Antibody substitutions against a DUF5615 domain-containing protein

The surface this antibody covers belongs to a DUF5615 domain-containing protein from Planctomycetaceae. It takes in a charged helix near the N-terminus, a strand and loop with aliphatic side chains among acidic ones, and a polar stretch at the start of a later helix.

Target sequence: MKWLVDAQLPKRLSERLNELGQDSIHTLELPEANRTTDDQISQIADGQNRAVVSKDSDFLDSHLVTGSPKQFLWVKTGNLSNNALLTLFENKLIELESAFQQVDCVELTQADLILHQ

Starting antibody Fv: VH: DVQLQESGPSLVKPSQTLSLTCSVTGDSVSRRSWSWIRKFPGNRLEYMGYVGREGGTGYNPSLKSRISITRDTSKNQYYLDLNSVTTEDTATYYCANSSLSYWGQGTLVTVSA VL: DIVLTQSPATLSVTPGNSVSLSCRASQSVDVDLHWYQQKSHESPRLLIKAANERMSGIPSRFSGSGSGTDFTLSINSVETEDFGMYFCQQDYTQISTFGGGTKLEIK

Computed backbone of the complex, before any changes:
Amino acid sequence: MKWLVDAQLPKRLSERLNELGQDSIHTLELPEANRTTDDQISQIADGQNRAVVSKDSDFLDSHLVTGSPKQFLWVKTGNLSNNALLTLFENKLIELESAFQQVDCVELTQADLILHQ
Amino acid sequence: DVQLQESGPSLVKPSQTLSLTCSVTGDSVSRRSWSWIRKFPGNRLEYMGYVGREGGTGYNPSLKSRISITRDTSKNQYYLDLNSVTTEDTATYYCANSSLSYWGQGTLVTVSA
Amino acid sequence: DIVLTQSPATLSVTPGNSVSLSCRASQSVDVDLHWYQQKSHESPRLLIKAANERMSGIPSRFSGSGSGTDFTLSINSVETEDFGMYFCQQDYTQISTFGGGTKLEIK
């Protein structure tokens, strides 16, 4: 699956997703890097058919109001260490891919995936 | 196997531009982010910057507007340009992948009149 | 800028003894702290990523620990091939930084 990881999440998450056979880019790889706005992130992601990955609920609001980003993974894991976060994504990756075949917005908690219609 | 190899001049005069090439084999330059690092005399390492998959760059503030990192995906290469060099830019220059797990051999560049 | 301070600057050890190398960050880097070995005339070699994840092919006598600001590289029963420079590196920030290094030398 194709991902665009927001700058508030670690660059190592994007690198781990690529090691696992995914196609992930991190916001720091974009021309404006950490100055890239939420609108720019959504436009790039939609233009490249990527799900936006972020802790920021503003993307959920934009998805619901404007339809952009077209696909959103809302990370609600709380304060995990980077290693714990990466392990969680590794363990949930197959389920995440399956969820995005059914819905365009998925919420990830430490325990569960929540599919949003 | 990913392999990286630096090439370019070993001697550059002060005020000139230092230009280096990194040739990448075993991976596509377009699929990853790539970095330049240098090691000064006295064993001090400095991360210089990167070029990302979408052409975005990040540069060490100590290098300001003197540095440019670019790529040519058709040649599977990426480049370092460092403008207005001084003798303090004498170092061994390395190219590496973004996680710094694969490094080139390094190339010594001396800046001297 | 996140400053990484390595200590000691030089560590003399008899082969067979164990050592610990320290890296302290000026700010928390979570676990985004990595350890490299560099021998004379070689490129740096990644030993430990993310504070404690030993890279494939690295001997088990190398281990890493720590989080936040205080990190340790441990080498149990140092072998003659282990002598050289050791660097820590953080990539928690957009622009990575390196420690000043610890030279491990034969006593």

Numbering is sequential along each chain. Nothing here is measured in a lab; every structure and outcome is computed. Each candidate is made from, and compared with, the best design so far, which I call the parent sequence.

The first candidate has heavy-chain R53K and E54M, and predicted binding drops sharply. In the parent's CDR-H2, Arg53 forms a salt bridge with target Asp23, hydrogen-bonds to the backbone of Ser24 and lies against Ile25 and Glu29. Heavy-chain Glu54 rests on target Leu30. The candidate cannot be placed reliably, and the loss cannot be divided between its substitutions.

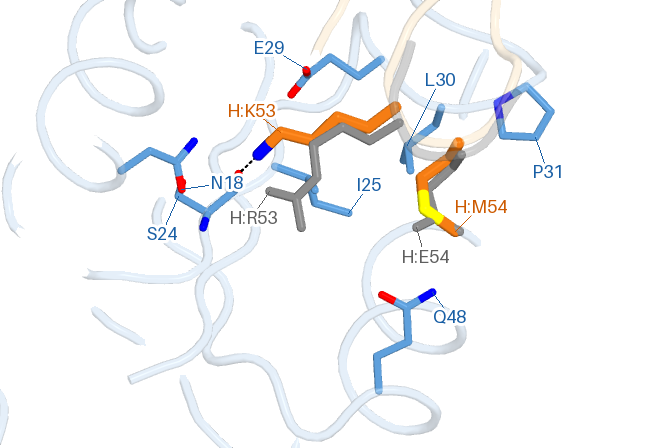
Heavy-chain R53K and E54M near target Ile25, Glu29 and Leu30, with old side chains gray, new ones orange and target residues blue. In every panel, a dashed line is a polar contact in that particular model; the description keeps to bonds found in a majority of the models.

With light-chain A50P, the antibody is predicted to bind more loosely. The alanine, in CDR-L2, only grazes target Arg12, and the proline version has no dependable pose, so the contacts leave this unexplained.

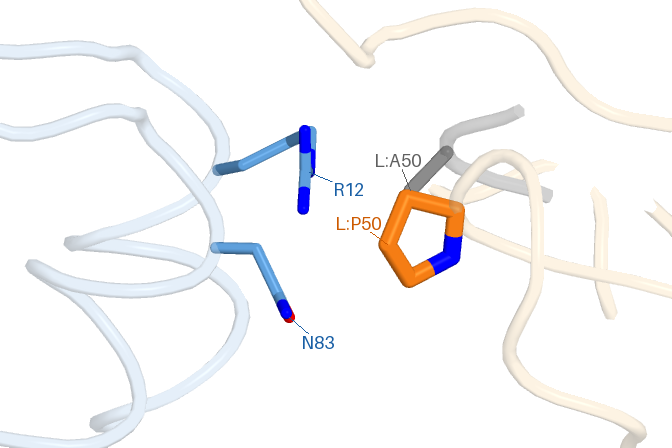
Light-chain A50P with target Arg12 and Asn83.

Heavy-chain Y50F with S98D is flagged for a possible loss in computed affinity. Heavy-chain Tyr50 hydrogen-bonds to the backbone of target Leu28, and heavy-chain Ser98 to target Glu15. The new pose is uncertain, but phenylalanine lacks the hydroxyl and aspartate would bring one acid up to another, so either could hurt.

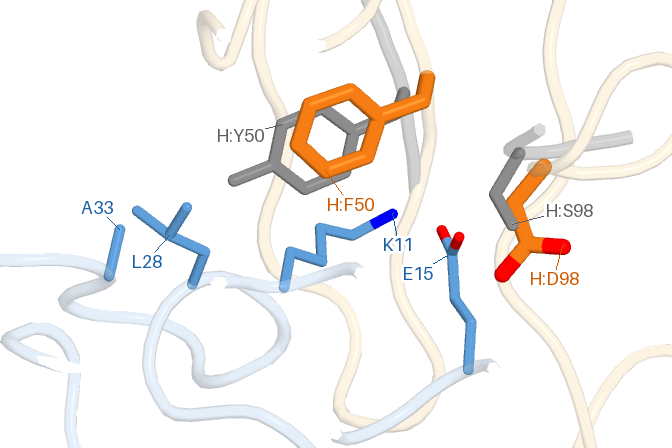
Heavy-chain Y50F and S98D with target Glu15 and Leu28.

Light-chain D30S with E53N likely makes a far looser binder than the parent sequence, by prediction. Light-chain Asp30 hydrogen-bonds to the backbone of target Asn82, while light-chain Glu53 forms salt bridges with target Arg12 and Arg16. No trustworthy pose emerges. Removing two acids from beside this basic and polar surface is a plausible cause, though neither is tested alone.

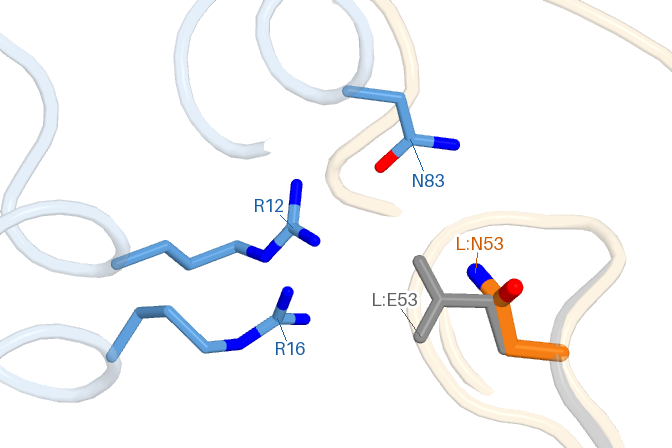
Light-chain E53N, overlaid on the earlier design's pose, with target Arg12, Arg16 and Asn83.

The thing to know about heavy-chain E54M with light-chain T93G is that the pair strengthens the modelled interaction. Where the glutamate meets just target Leu30, methionine lies against Ile25, Leu30, Ile44 and Gln48, and its backbone bonds to that of Glu29. A flexible, nonpolar side chain seems to suit this largely aliphatic patch. In CDR-L3, Thr93 has no lasting contact, whereas Gly93 makes a backbone hydrogen bond to target Lys11. Either may account for the gain, and both are carried forward. Since methionine is acceptable here, suspicion for the first candidate's loss shifts toward R53K.

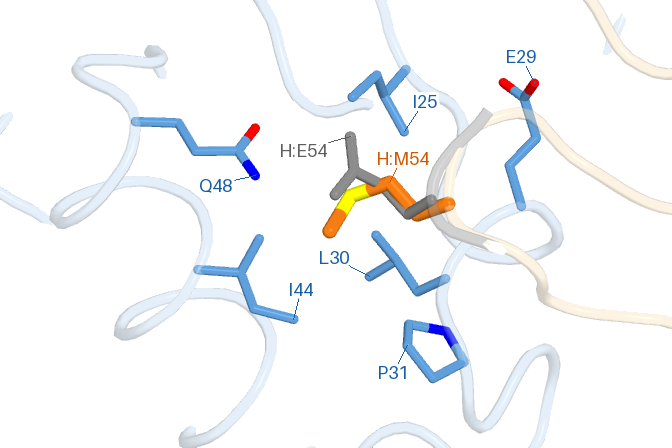
Heavy-chain E54M among target Ile25, Leu30, Ile44 and Gln48.

Taken alone, light-chain A50I may well tighten binding, according to the model. Alanine only brushes target Arg12 and Asn83, while isoleucine is long enough to lean on Arg12, which probably helps. Nearby, target Arg12 loses its salt bridge to light-chain Asp32 and gains a hydrogen bond to light-chain His34, and target Glu15 switches from heavy-chain Ser98 to Ser99. The isoleucine joins the parent sequence.

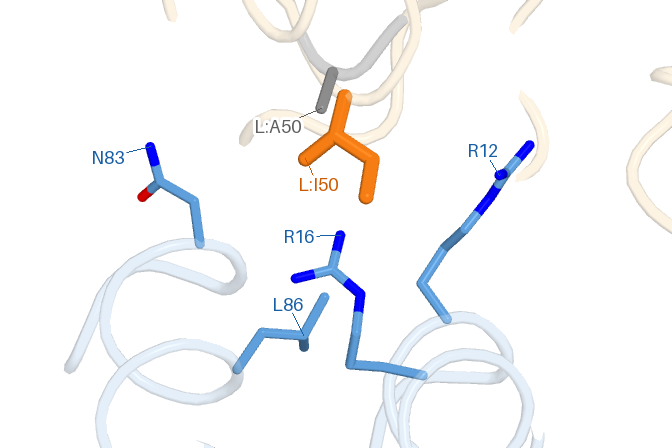
Light-chain A50I with target Arg12, Arg16 and Asn83.

With heavy-chain R53N and light-chain D91T, computed binding falls steeply. Asparagine has neither the reach nor the charge that the arginine brings to target Asp23. Light-chain Asp91, in CDR-L3, bonds through its backbone to target Lys11 and forms a salt bridge with Arg12, which threonine cannot do. Without a credible new pose, both substitutions remain suspects.

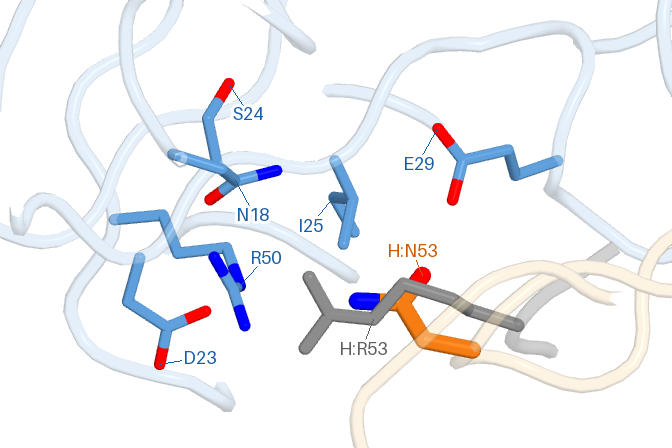
Heavy-chain R53N with target Asp23, Ser24, Ile25 and Glu29.

Once light-chain D91E is in place, the antibody is expected to bind much more loosely. Glutamate keeps the salt bridge to target Arg12 but sits close to the like charge of Glu15, and the backbone bonds from light-chain positions 91 and 93 to target Lys11 disappear. Charge alone is apparently insufficient, and the extra length may disturb the loop.

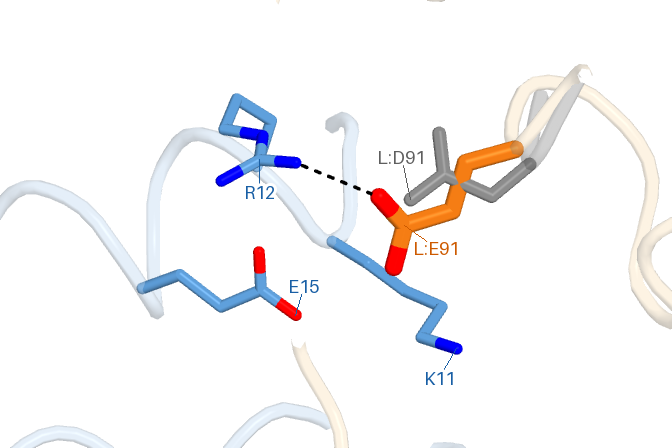
Light-chain D91E with target Lys11, Arg12 and Glu15.

Light-chain D91N raises a flag for a large loss of predicted affinity. Asparagine hydrogen-bonds to target Lys11 but gives up the salt bridge to Arg12. As with glutamate, heavy-chain Ser99 loses its bond to target Glu15, and light-chain His34 its packing against target Arg12. I infer that this position needs both the length and the charge of aspartate.

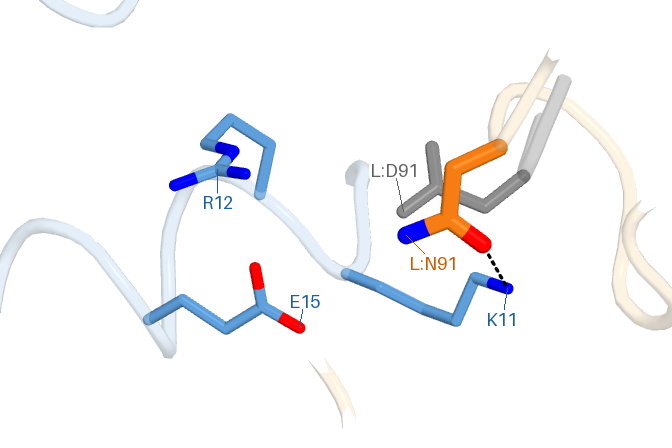
Light-chain D91N beside target Lys11, Arg12 and Glu15.

Light-chain V31D with I50P likely makes a tighter binder, as modelled. In CDR-L1, Val31 simply rests against target Asn82 and Asn83, whereas Asp31 hydrogen-bonds to target Ser81 and to the side chain and backbone of Asn83, a sensible use of a surface rich in donors. The proline keeps isoleucine's contact with target Arg12 and adds Asn83. Light-chain Asp32 regains its salt bridge to target Arg12 and light-chain Lys49 forms one with target Glu15, though heavy-chain Ser99 and light-chain His34 lose their hydrogen bonds. Both substitutions are kept. Proline here is unfavorable in the starting design, so its effect probably depends on its neighbors, or the aspartate outweighs its cost.

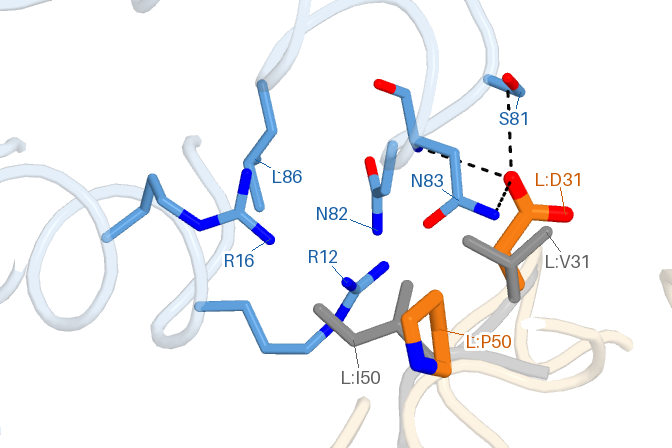
Light-chain V31D and I50P with target Arg12, Ser81, Asn82 and Asn83.

The point about heavy-chain S99M is that it leaves the predicted interaction about the same. This CDR-H3 serine now only skims target Glu15. Methionine makes fuller contact, but nonpolar bulk presumably offers an acid little. The parent sequence keeps serine.

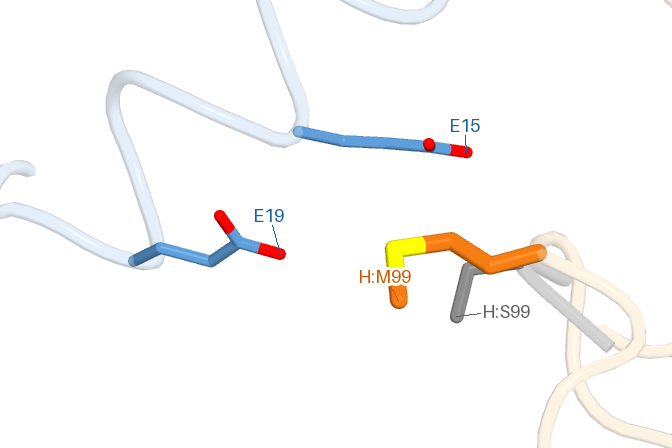
Heavy-chain S99M with target Glu15 and Glu19.

The candidate with heavy-chain G56R and light-chain D30N may well bind far less tightly, going by the prediction. Heavy-chain Gly56 bonds backbone to backbone with target Glu29, a close approach that may leave no room for arginine. Light-chain Asp30 sits against target Ser81 and Asn82 and bonds to the latter's backbone, where a neutral amide could be a poorer partner. The new pose is unresolved, and either substitution could be responsible.

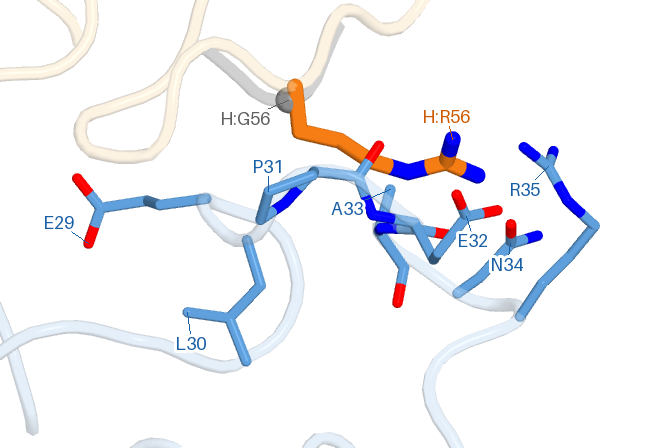
Heavy-chain G56R, overlaid on the earlier design's pose, with target residues Glu29 through Arg35.

With heavy-chain S30T and R32Y, both in CDR-H1, modelled binding rises. Position 30 has no persistent target contact before or after, and the arginine's glancing contact with target Glu29 gives way to nothing steady for tyrosine. Heavy-chain Ser33 also loses a hydrogen bond to that glutamate. The contacts do not explain the gain, but both substitutions enter the parent sequence.

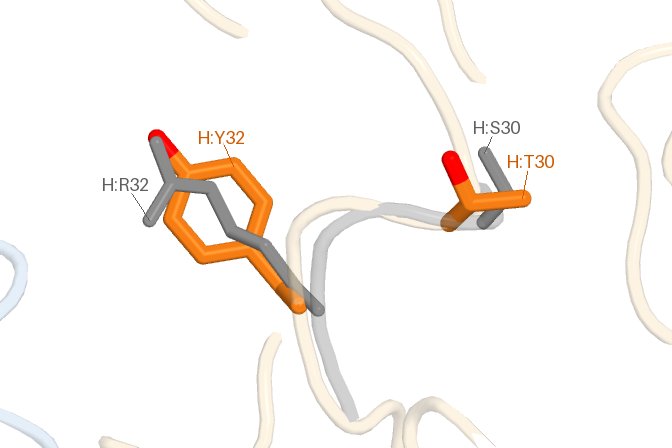
Heavy-chain S30T and R32Y, with no target residue near enough to draw.

Once light-chain H34F is introduced, the antibody is predicted to bind far more loosely. The CDR-L1 histidine scarcely reaches target Arg12, and phenylalanine has no stable contact, so the effect is probably indirect. Light-chain Lys49 loses its contacts with target Arg12 and Glu15, and light-chain Asp31 trades a hydrogen bond to target Asn83 for a salt bridge to Arg12.

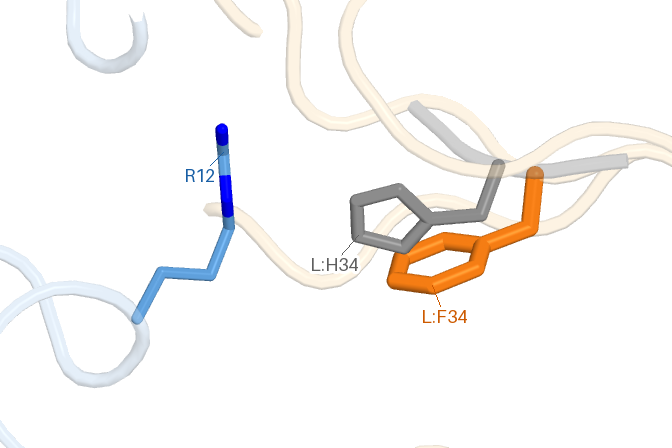
Light-chain H34F with target Arg12.

Heavy-chain R53P with light-chain M55V is flagged for a possible drop in modelled affinity. Proline still lies against target Ile25 and Glu29 but lacks the arginine's polar bonds to Asp23, Ser24 and Glu29. Next door, heavy-chain Met54 loses its backbone bond to target Glu29 and its contact with Pro31. Light-chain position 55 has no steady contact either way, making the proline the likelier cause. Neither is kept.

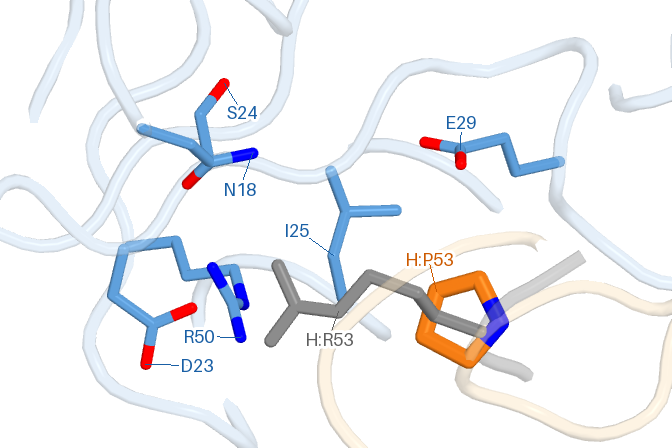
Heavy-chain R53P with target Asp23, Ser24, Ile25 and Glu29.

The best design overall carries heavy-chain S30T, R32Y and E54M with light-chain V31D, A50P and T93G. It is predicted to bind far better than the start, through a confidently modelled interface.

Final sequence: VH: DVQLQESGPSLVKPSQTLSLTCSVTGDSVTRYSWSWIRKFPGNRLEYMGYVGRMGGTGYNPSLKSRISITRDTSKNQYYLDLNSVTTEDTATYYCANSSLSYWGQGTLVTVSA VL: DIVLTQSPATLSVTPGNSVSLSCRASQSVDDDLHWYQQKSHESPRLLIKPANERMSGIPSRFSGSGSGTDFTLSINSVETEDFGMYFCQQDYGQISTFGGGTKLEIK

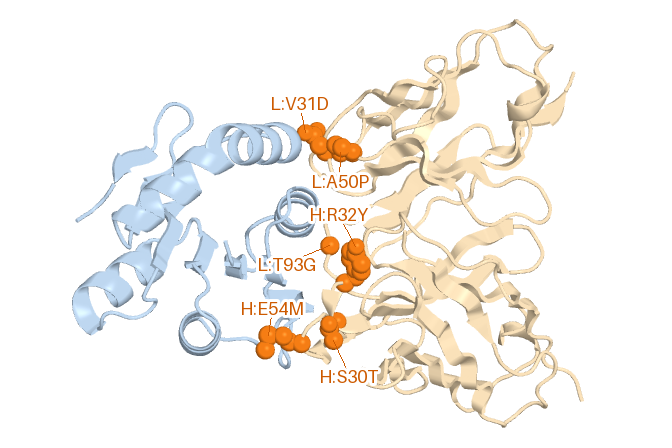
The whole final complex, with the target pale blue, the antibody pale orange and side chains that differ from the start as orange spheres.

Along the target's strand and loop, the predictions favor a heavy-chain CDR-H2 that combines backbone hydrogen bonds with nonpolar packing. That means Tyr50 against target Leu28, a long, basic Arg53 reaching target Asp23, a hydrophobic Met54 over target Ile25, Leu30, Pro31 and Ile44, and a compact Gly56 beside target Glu29.

On the light-chain side they favor acids: Asp30 and Asp31 at target Ser81 to Asn83, Asp32 at target Arg12, Glu53 at target Arg16, and specifically aspartate at position 91 beside target Lys11 and Arg12. Light-chain Lys49 answers target Glu15, and light-chain Gly93 and Gln94 offer backbone bonds to target Lys11. Light-chain position 50 suits a nonpolar side chain against target Arg12, with proline favored only in company with other substitutions.

The predictions argue most directly against lengthening or neutralizing light-chain Asp91, or replacing light-chain His34 with phenylalanine. From paired substitutions only, they also discourage changing heavy-chain Tyr50, Arg53 or Gly56, adding an acid near target Glu15, and removing the charge from light-chain Asp30 or Glu53.